# Editing a minibinder against the lipoprotein Blc

The target is the bacterial outer membrane lipoprotein Blc.

Target sequence: MLKLVATLAIASTTMVFLSACSSAPDNPLPRPESVDLQRFMGDWYVIGFIPLPPESEAHNGIENYRLGDDGRIYTTYTFNKGSFDGPVKRYTPEATVVEGSDGTAWKMQFLWPFAADYRIAYVTSDYRETIIARPSRDYVWLMSRDPGMSDARYQSYVQRIEDMGYDVSEFRRQPQQPLNER

Starting binder sequence: EESDDGEPMEVTDAQAEAFINKFMKDEDEFENFSDEEKEEFVEESLPLVKKYLSQGRAIKAFEFLYEKLLKAQ

Predicted starting complex, target first:
């Protein structure tokens, strides 16, 4: 009955080889099928993040995206540092969309030719909530068109970010005031 | 170390210096630095910034510069 066992092993190996033939690299970030860049433009409030050092004390953080006629994305990130009344910090990097990424992968330019990899890992079908992530899982931003988010919805996003491979012990809310208090 | 932000590339001293100069232009804390202190910041930062940039690690270069700024107070 040795021959029957060998036949079953071949079939199992074939399935493993098909999976291993790399429909995806190890631990890839999720992505939507595509991103409609025009719908993605405008203001985004940063609800939660694993922050880059300059933004670690950010309050009322807003990312603005504008799609230029040249196909570049012009970004403006502003926040109050240290408190809601703290000094305003402003960063204006420019991004290019990676060809063939269907709008999901951006190169964020600090100074040409030096850029950082950004991924739109998730966006709701109504384009109101999004997760910006990085392949290395070092930094992540949960953003919304509304500065408020319920605790239950926030925690569902924390779980989603953990499922992407982030250490969520480093993930925290960015303080955001209601719009009527600004 | 694995590349975070891009492929390895050749980086000149001038390109690395331009990166540091843009960092200093973008961070308000440098408004309190003398010209000599800014020059020293560039000179001290150049070797590691050049290394990180040539490895395709722009975010690491930025983190290094920001950490150095905080220590300089």
């Amino acid at each position: 009955m040795l021959k029957l066992v060998a036949t079953l092993a071949i079939a199992s190996t074939t399935m493993v080889f098909l999976s291993a033939c790399s429909s995806a690299p190890d631990n890839p970030l999720p992505r939507p099928e595509s991103v409609d860049l025009q719908r993605f433009m405008g203001d985004w409030y940063v609800i939660g993040f694993i922050p880059l050092p300059p933004e670690s004390e950010a309050h009322n953080g807003i990312e603005n995206y504008r799609l230029g006629d040249d196909g570049r994305i012009y970004t403006t990130y502003t926040f109050n540092k240290g408190s809601f009344d703290g000094p305003v910090k402003r960063y204006t990097p420019e991004a290019t969309v990676v060809e063939g990424s269907d709008g999901t992968a951006w190169k964020m330019q600090f100074l040409w030719p030096f850029a950082a990899d950004y991924r739109i890992a998730y966006v709701t079908s109504d384009y109101r909530e999004t997760i910006i992530a990085r392949p290395s899982r070092d930094y992540v931003w949960l953003m919304s068109r509304d500065p408020g988010m319920s605790d239950a919805r926030y925690q569902s996003y924390v779980q989603r970010i953990e499922d992407m491979g982030y250490d969520v012990s480093e993930f925290r809310r960015q303080p955001q005031q209601p719009l009527n208090e600004r | 170390e694995e590349s975070d932000d891009g492929e390895p590339m050749e980086v000149t001293d001038a390109q690395a210096e331009a990166f540091i100069n843009k960092f200093m232009k973008d961070e308000d804390e440098f408004e309190n630095f003398s010209d000599e202190e800014k020059e020293e910041f560039v000179e001290e930062s150049l070797p590691l910034v050049k290394k990180y940039l040539s490895q395709g690690r722009a975010i690491k270069a930025f983190e290094f510069l920001y950490e150095k700024l905080l220590k300089a107070q």

All structures and outcomes here come from computation, and none was measured in an experiment.

## Trial 1

The binder's Glu1 sits in the opening loop with no steady hold on the target. What does Glu1→Asn do?

Result: The edit is predicted to be neutral and is not kept. Asn1 makes no lasting contact either, which probably explains why.

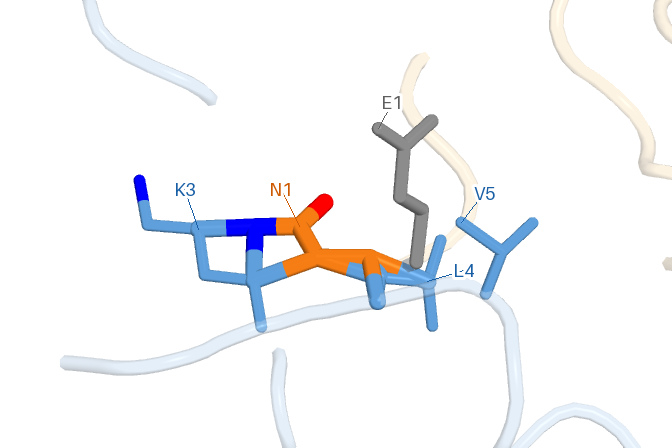
Glu1→Asn with target Lys3, Leu4 and Val5, the old side chain in gray, the new in orange and the target residues in blue. Only one of the repeated predictions is pictured each time, with dashes for its possible hydrogen bonds; the text follows the consensus of the predictions, so the two can differ.

## Trial 2

In binder helix 1, Phe19 touches target Phe110 and Phe114, and Lys22 touches target Phe110 and Leu111. Binder loop residue Glu27 forms a salt bridge with target Lys89 and a hydrogen bond with Tyr91. How does Phe19→Leu/Lys22→Met/Glu27→Lys fare?

Result: It scores below the starting design and is dropped. Leu19 and Met22 both lose target Phe110, and Lys27 lies near target Lys81. Binder Asp26 takes over the bonds to Lys89 and Tyr91, but binder Glu29 loses its salt bridges. Reduced aromatic packing and charge repulsion may both contribute.

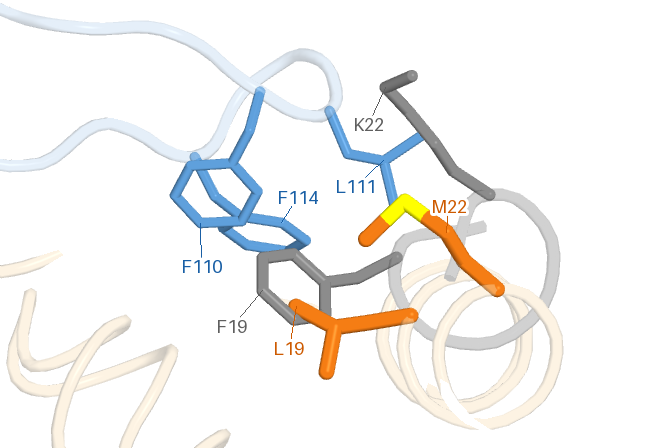
Phe19→Leu/Lys22→Met with target Phe110, Leu111 and Phe114.

## Trial 3

Glu63, in binder helix 4, hydrogen-bonds to target Tyr139 but lies near the like-charged target Asp138. What follows from Glu63→Tyr?

Result: A predicted loss, so Glu63 stays. Tyr63 rests against target Pro53, and binder Ile59 loses target Arg134. The Tyr139 contact seems to be worth more than relief from the nearby charge.

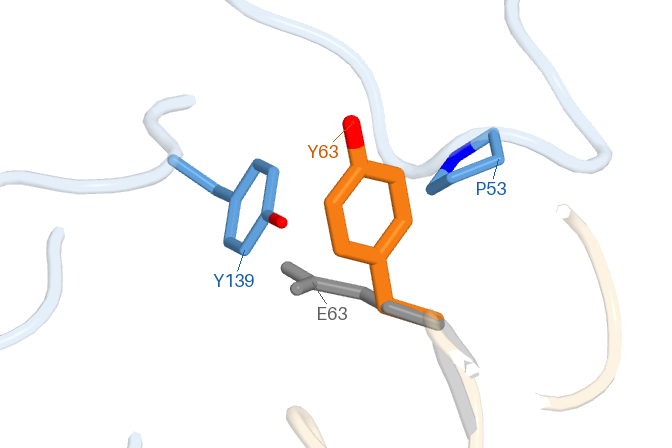
Glu63→Tyr with target Pro53 and Tyr139.

## Trial 4

Binder loop residue Asp5 forms a salt bridge with target Arg134, hydrogen-bonds to Lys107 and Asp117, and touches Ala116. Binder Leu53 (helix 3) meets target Phe114, and binder Tyr66 (helix 4) meets target Pro53 and Pro54. What does Asp5→Glu/Leu53→Ala/Tyr66→Phe change?

Result: The combination is predicted to be damaging and is discarded. Glu5 only grazes target Asp117, while Ala53 and Phe66 keep their partners. The binder shifts, losing other contacts, including that of its Gln15 with target Phe114. The shift may be the cost, but no single edit can be blamed.

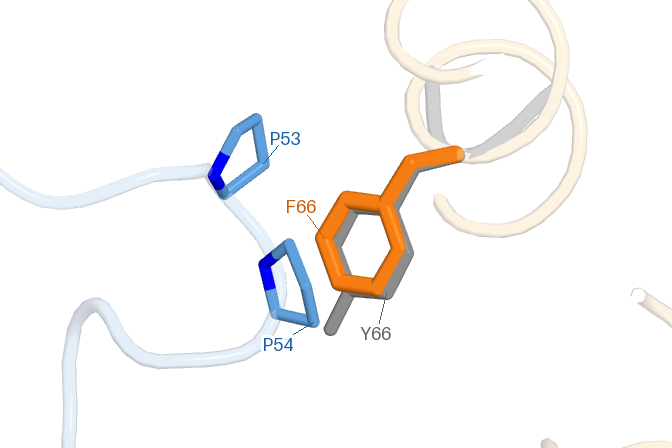
Tyr66→Phe with target Pro53 and Pro54.

## Trial 5

Binder loop residue Asp4 lies near another negative charge, target Asp138. Does Asp4→Asn make a difference?

Result: It scores level with the starting design and is not kept. Asn4 removes the like-charge pairing and hydrogen-bonds to target Ser136, perhaps worth little in a flexible loop.

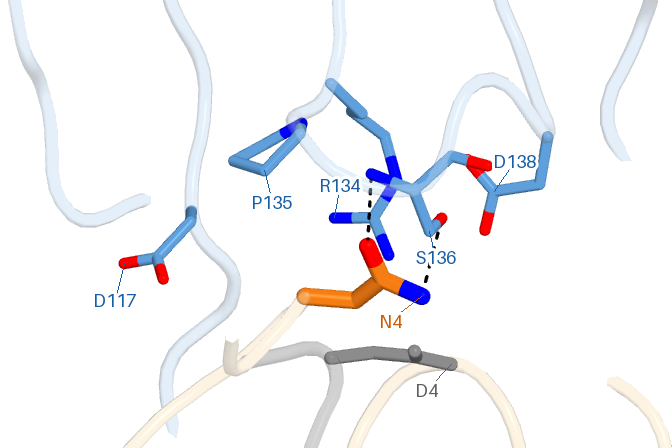
Asp4→Asn with target Arg134, Ser136 and Asp138.

## Trial 6

Asp5 ties the binder's opening loop to target Lys107, Ala116, Asp117 and Arg134. What happens with Asp5→Tyr alone?

Result: The edit is predicted to be tolerated, though it is not adopted. Tyr5 holds none of those contacts, while binder Ala58 gains one with target Phe110. Asp5's polar bonds therefore appear dispensable, and their loss may not explain trial 4.

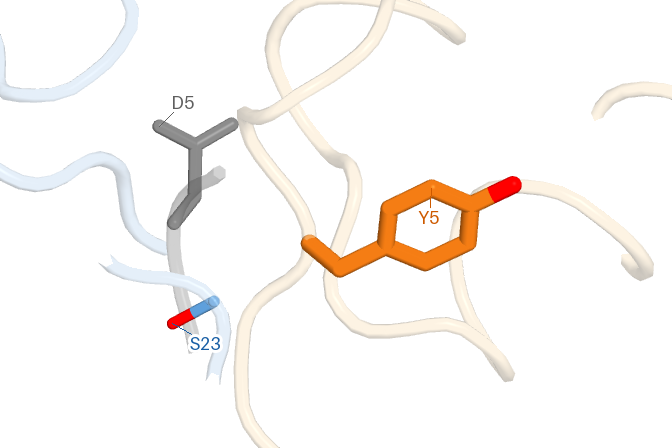
Asp5→Tyr with target Ser23.

## Trial 7

Gln15, Phe19 and Lys22 of binder helix 1 together cover target Phe110, Leu111 and Phe114. How does Gln15→Ala/Phe19→Glu/Lys22→Arg compare?

Result: Predicted affinity is far lower, and the edits are dropped. Ala15 and Glu19 only brush the patch, though Arg22 still meets target Phe110. Replacing an aromatic ring with a charge beside this hydrophobic surface is a likely cause, although that edit is not tested alone.

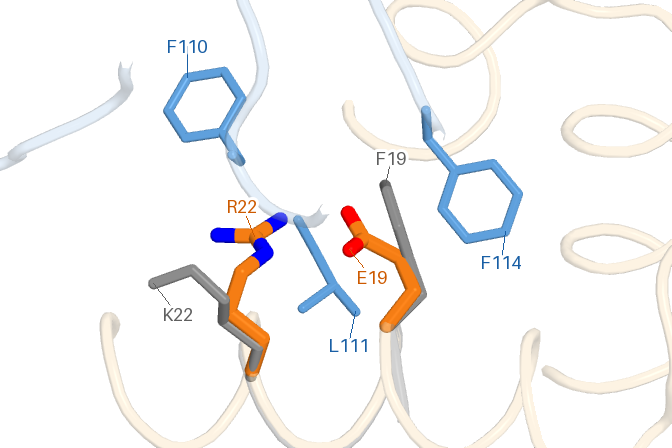
Phe19→Glu/Lys22→Arg with target Phe110, Leu111 and Phe114.

## Trial 8

Ile59, in binder helix 4, lies against target Leu52, Ala116, Arg134 and Tyr139. What comes of removing one carbon with Ile59→Val?

Result: A predicted gain, making this the best design so far. Val59 keeps target Ala116 and Arg134 and trades Leu52 and Tyr139 for Phe110, which binder Ala58 now also touches. The smaller side chain may let the helix settle against that ring, outweighing the lost links from binder Lys22 to target Leu111 and binder Glu27 to target Lys89.

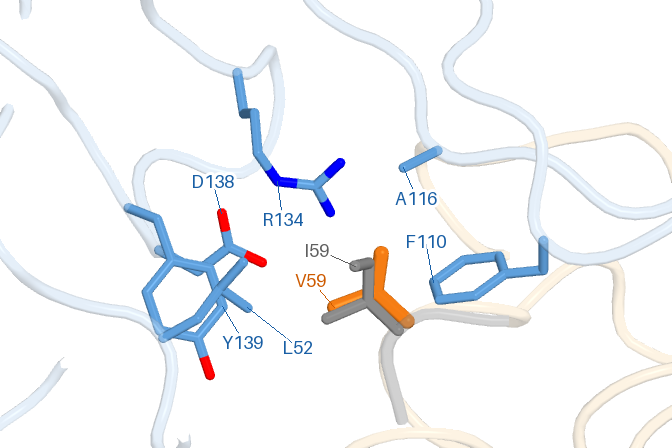
Ile59→Val with target Leu52, Phe110, Ala116, Arg134 and Tyr139.

## Trial 9

Binder Asp5 now bonds to target Asp117 and Arg134, binder Asp28 (helix 2) pairs with target Lys89, and binder Val59 touches target Phe110, Ala116 and Arg134. What is the effect of Asp5→Tyr/Asp28→Trp/Val59→Met?

Result: The variant scores about even with the best design so far and is set aside. Tyr5 loses the bonds, Trp28 lies along target Pro87, Val88 and Lys89, and Met59 reaches target Leu52, Phe110, Arg134 and Tyr139. Gains and losses may cancel, or each may be small.

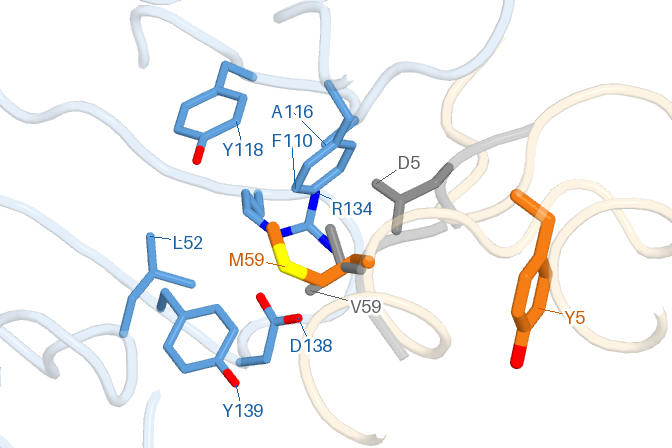
Asp5→Tyr/Val59→Met with target Leu52, Phe110, Arg134 and Tyr139.

## Trial 10

With Val59 in place, binder Glu1 still lacks a stable partner. How does Glu1→Asn behave here?

Result: Predicted affinity is essentially unchanged, and Glu1 stays. Asn1 again finds no partner, suggesting that this terminus contributes little.

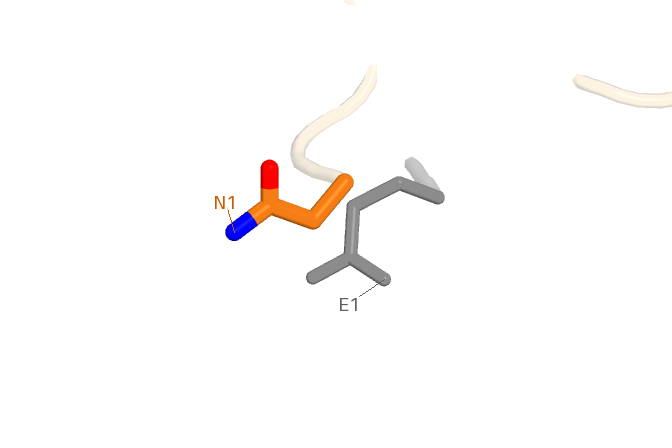
Glu1→Asn, with no target residue near enough to draw.

## Trial 11

Ser3, in the binder's opening loop, has no consistent target contact. What does Ser3→Val bring?

Result: Neither a predicted gain nor a loss, so it is left out. Val3 touches target Ser136, a contact apparently too peripheral to matter.

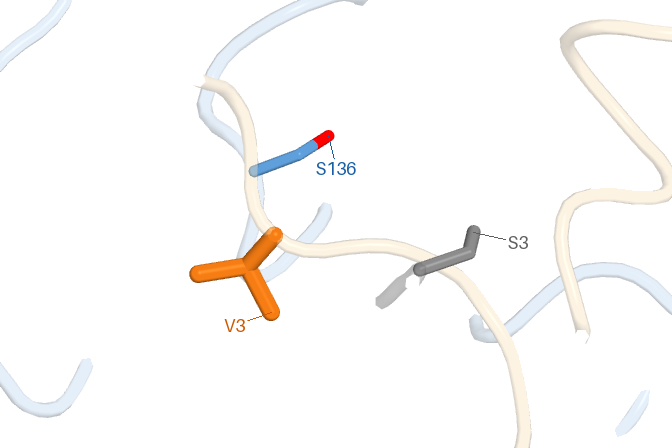
Ser3→Val with target Ser136.

## Trial 12

Ala18, in binder helix 1, just grazes target Leu111. Does adding a hydroxyl with Ala18→Ser matter?

Result: It is predicted to be tolerated but is not carried forward. Ser18 meets Leu111 just as lightly, so the hydroxyl probably escapes burial.

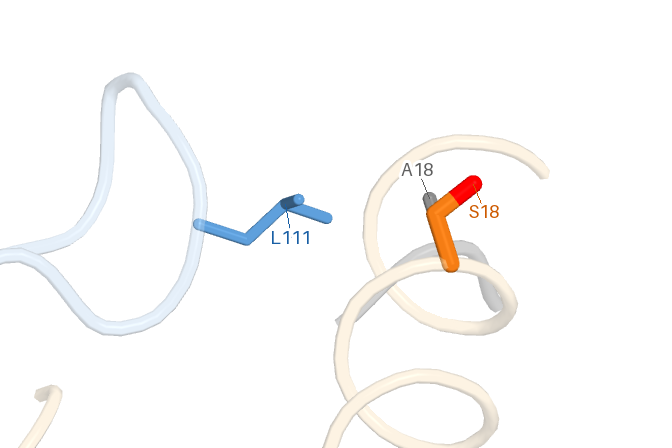
Ala18→Ser with target Leu111.

## Trial 13

Binder Val11 (loop) and Leu53 (helix 3) touch target Phe114, while binder Ala58 (helix 4) touches target Phe110. Where does Val11→Leu/Leu53→Ala/Ala58→Val land?

Result: It scores far below the best design so far and is rejected. Leu11 keeps Phe114, Ala53 loses it, and Val58 switches to it from Phe110. Binder Gln15 also loses Phe114, and binder Phe19 loses Phe110. Together the edits probably upset the fit around both target rings.

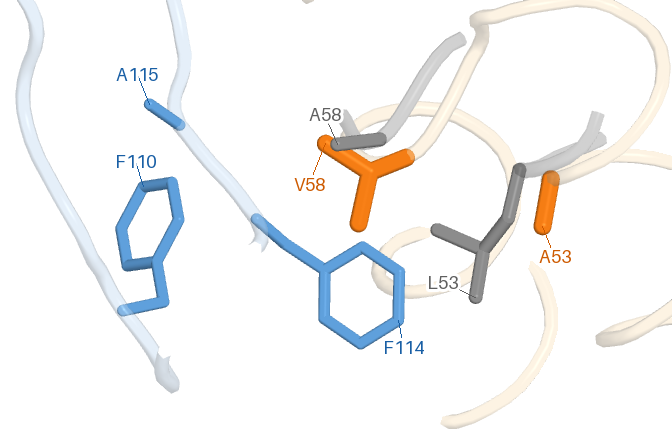
Leu53→Ala/Ala58→Val with target Phe110, Phe114 and Ala115.

## Trial 14

Binder Glu27 hydrogen-bonds to target Tyr91, binder Glu29 (helix 2) pairs with target Lys89, and binder Ala58 meets target Phe110. What does Glu27→Val/Glu29→Lys/Ala58→Met do?

Result: The predicted loss is large, and nothing is kept. Val27 and Lys29 give up those polar bonds, with Lys29 brushing target Lys81. Met58 spreads across target Phe110, Phe114, Ala115 and Ala116, while binder Val59 loses Phe110 and Ala116. Removing acids beside target lysines and crowding Val59 are both plausible causes.

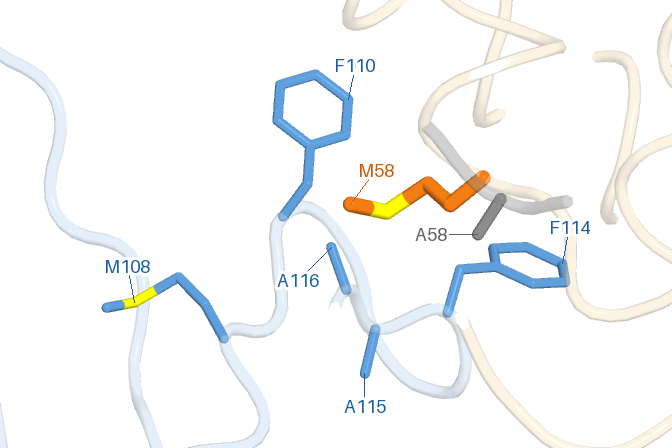
Ala58→Met with target Phe110, Phe114, Ala115 and Ala116.

## Trial 15

Binder Glu63 still bonds to target Tyr139 near target Asp138. What if Glu63→Gly removes the side chain?

Result: Predicted affinity is lower, so Glu63 remains. Gly63 only skims target Pro53. As with tyrosine here, losing the Tyr139 bond is the likely cost, and glycine may also loosen the helix.

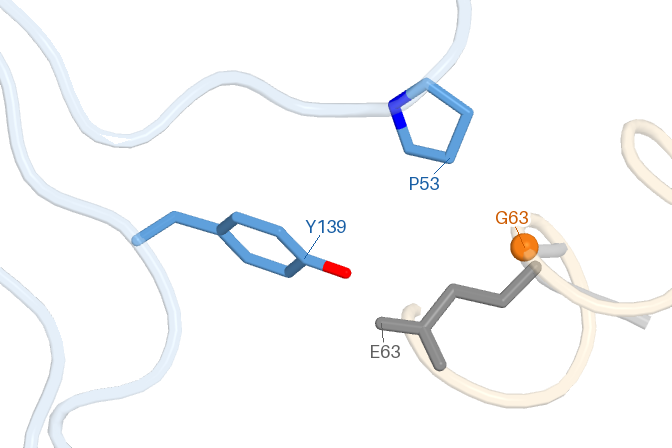
Glu63→Gly with target Pro53 and Tyr139.

## Trial 16

Binder loop residue Gly6 has no settled contact, while binder Gln15 and Ala58 touch target Phe114 and Phe110, respectively. How does Gly6→Gln/Gln15→Met/Ala58→Pro fare?

Result: The set is predicted to be advantageous and is kept. Gln6 hydrogen-bonds to the backbone of target Pro113 and Ala115 and rests against Phe114 and Ala115. Met15 covers target Phe114 and Pro113, the latter lost by binder Met9, and Pro58 retains target Phe110. Backbone bonds and added nonpolar cover may explain the gain, but the edits' shares cannot be separated.

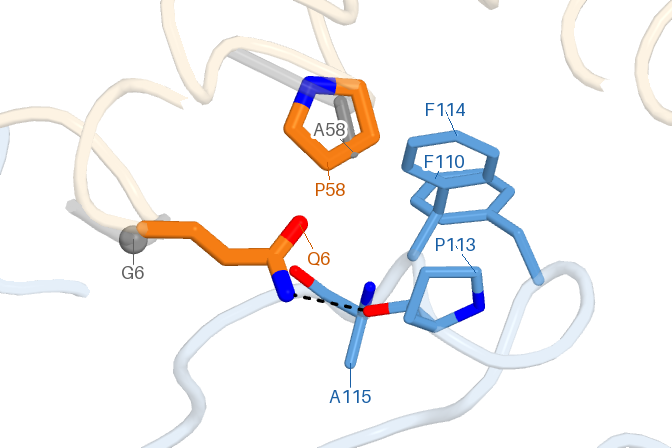
Gly6→Gln/Ala58→Pro with target Phe110, Pro113, Phe114 and Ala115.

## The best design overall

The best design carries Gly6→Gln/Gln15→Met/Ala58→Pro/Ile59→Val. It scores above the start, and its interface is predicted with confidence.

Final sequence: EESDDQEPMEVTDAMAEAFINKFMKDEDEFENFSDEEKEEFVEESLPLVKKYLSQGRPVKAFEFLYEKLLKAQ

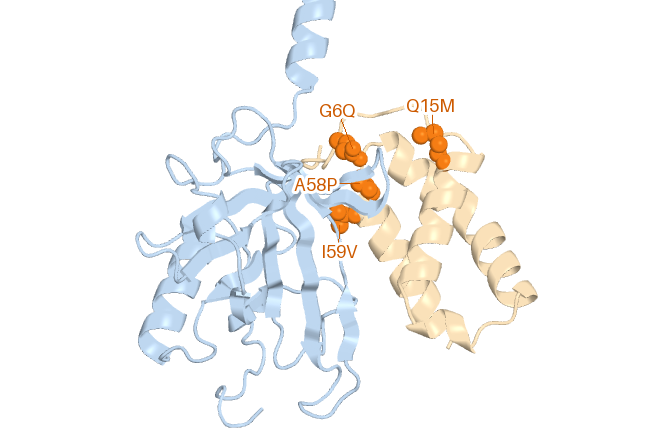
The final complex, with the target pale blue, the binder pale orange and the side chains that differ from the start as orange spheres.

## What does Blc want from a binder?

The predictions favor close hydrophobic cover of target Phe110 and Phe114, supplied by binder Met9, Val11, Met15, Phe19, Leu53, Pro58, Val59 and Phe62, with Gln6 bonding to the adjoining target backbone. Only Val59 shows a predicted gain on its own, while Gln6, Met15 and Pro58 are supported as a set.

Around that core, they favor binder Glu63 for its hydrogen bond to target Tyr139, and acidic side chains at binder positions 27 and 29 facing target Tyr91, Lys89 and Lys81. Binder positions 1, 3, 4, 5 and 18 tolerate the single edits tried.

The predictions argue against tyrosine or glycine at binder position 63. On the less direct evidence of combined edits, they also argue against losing the ring at 19, lysine at 27 or 29, alanine at 53, and valine or methionine at 58.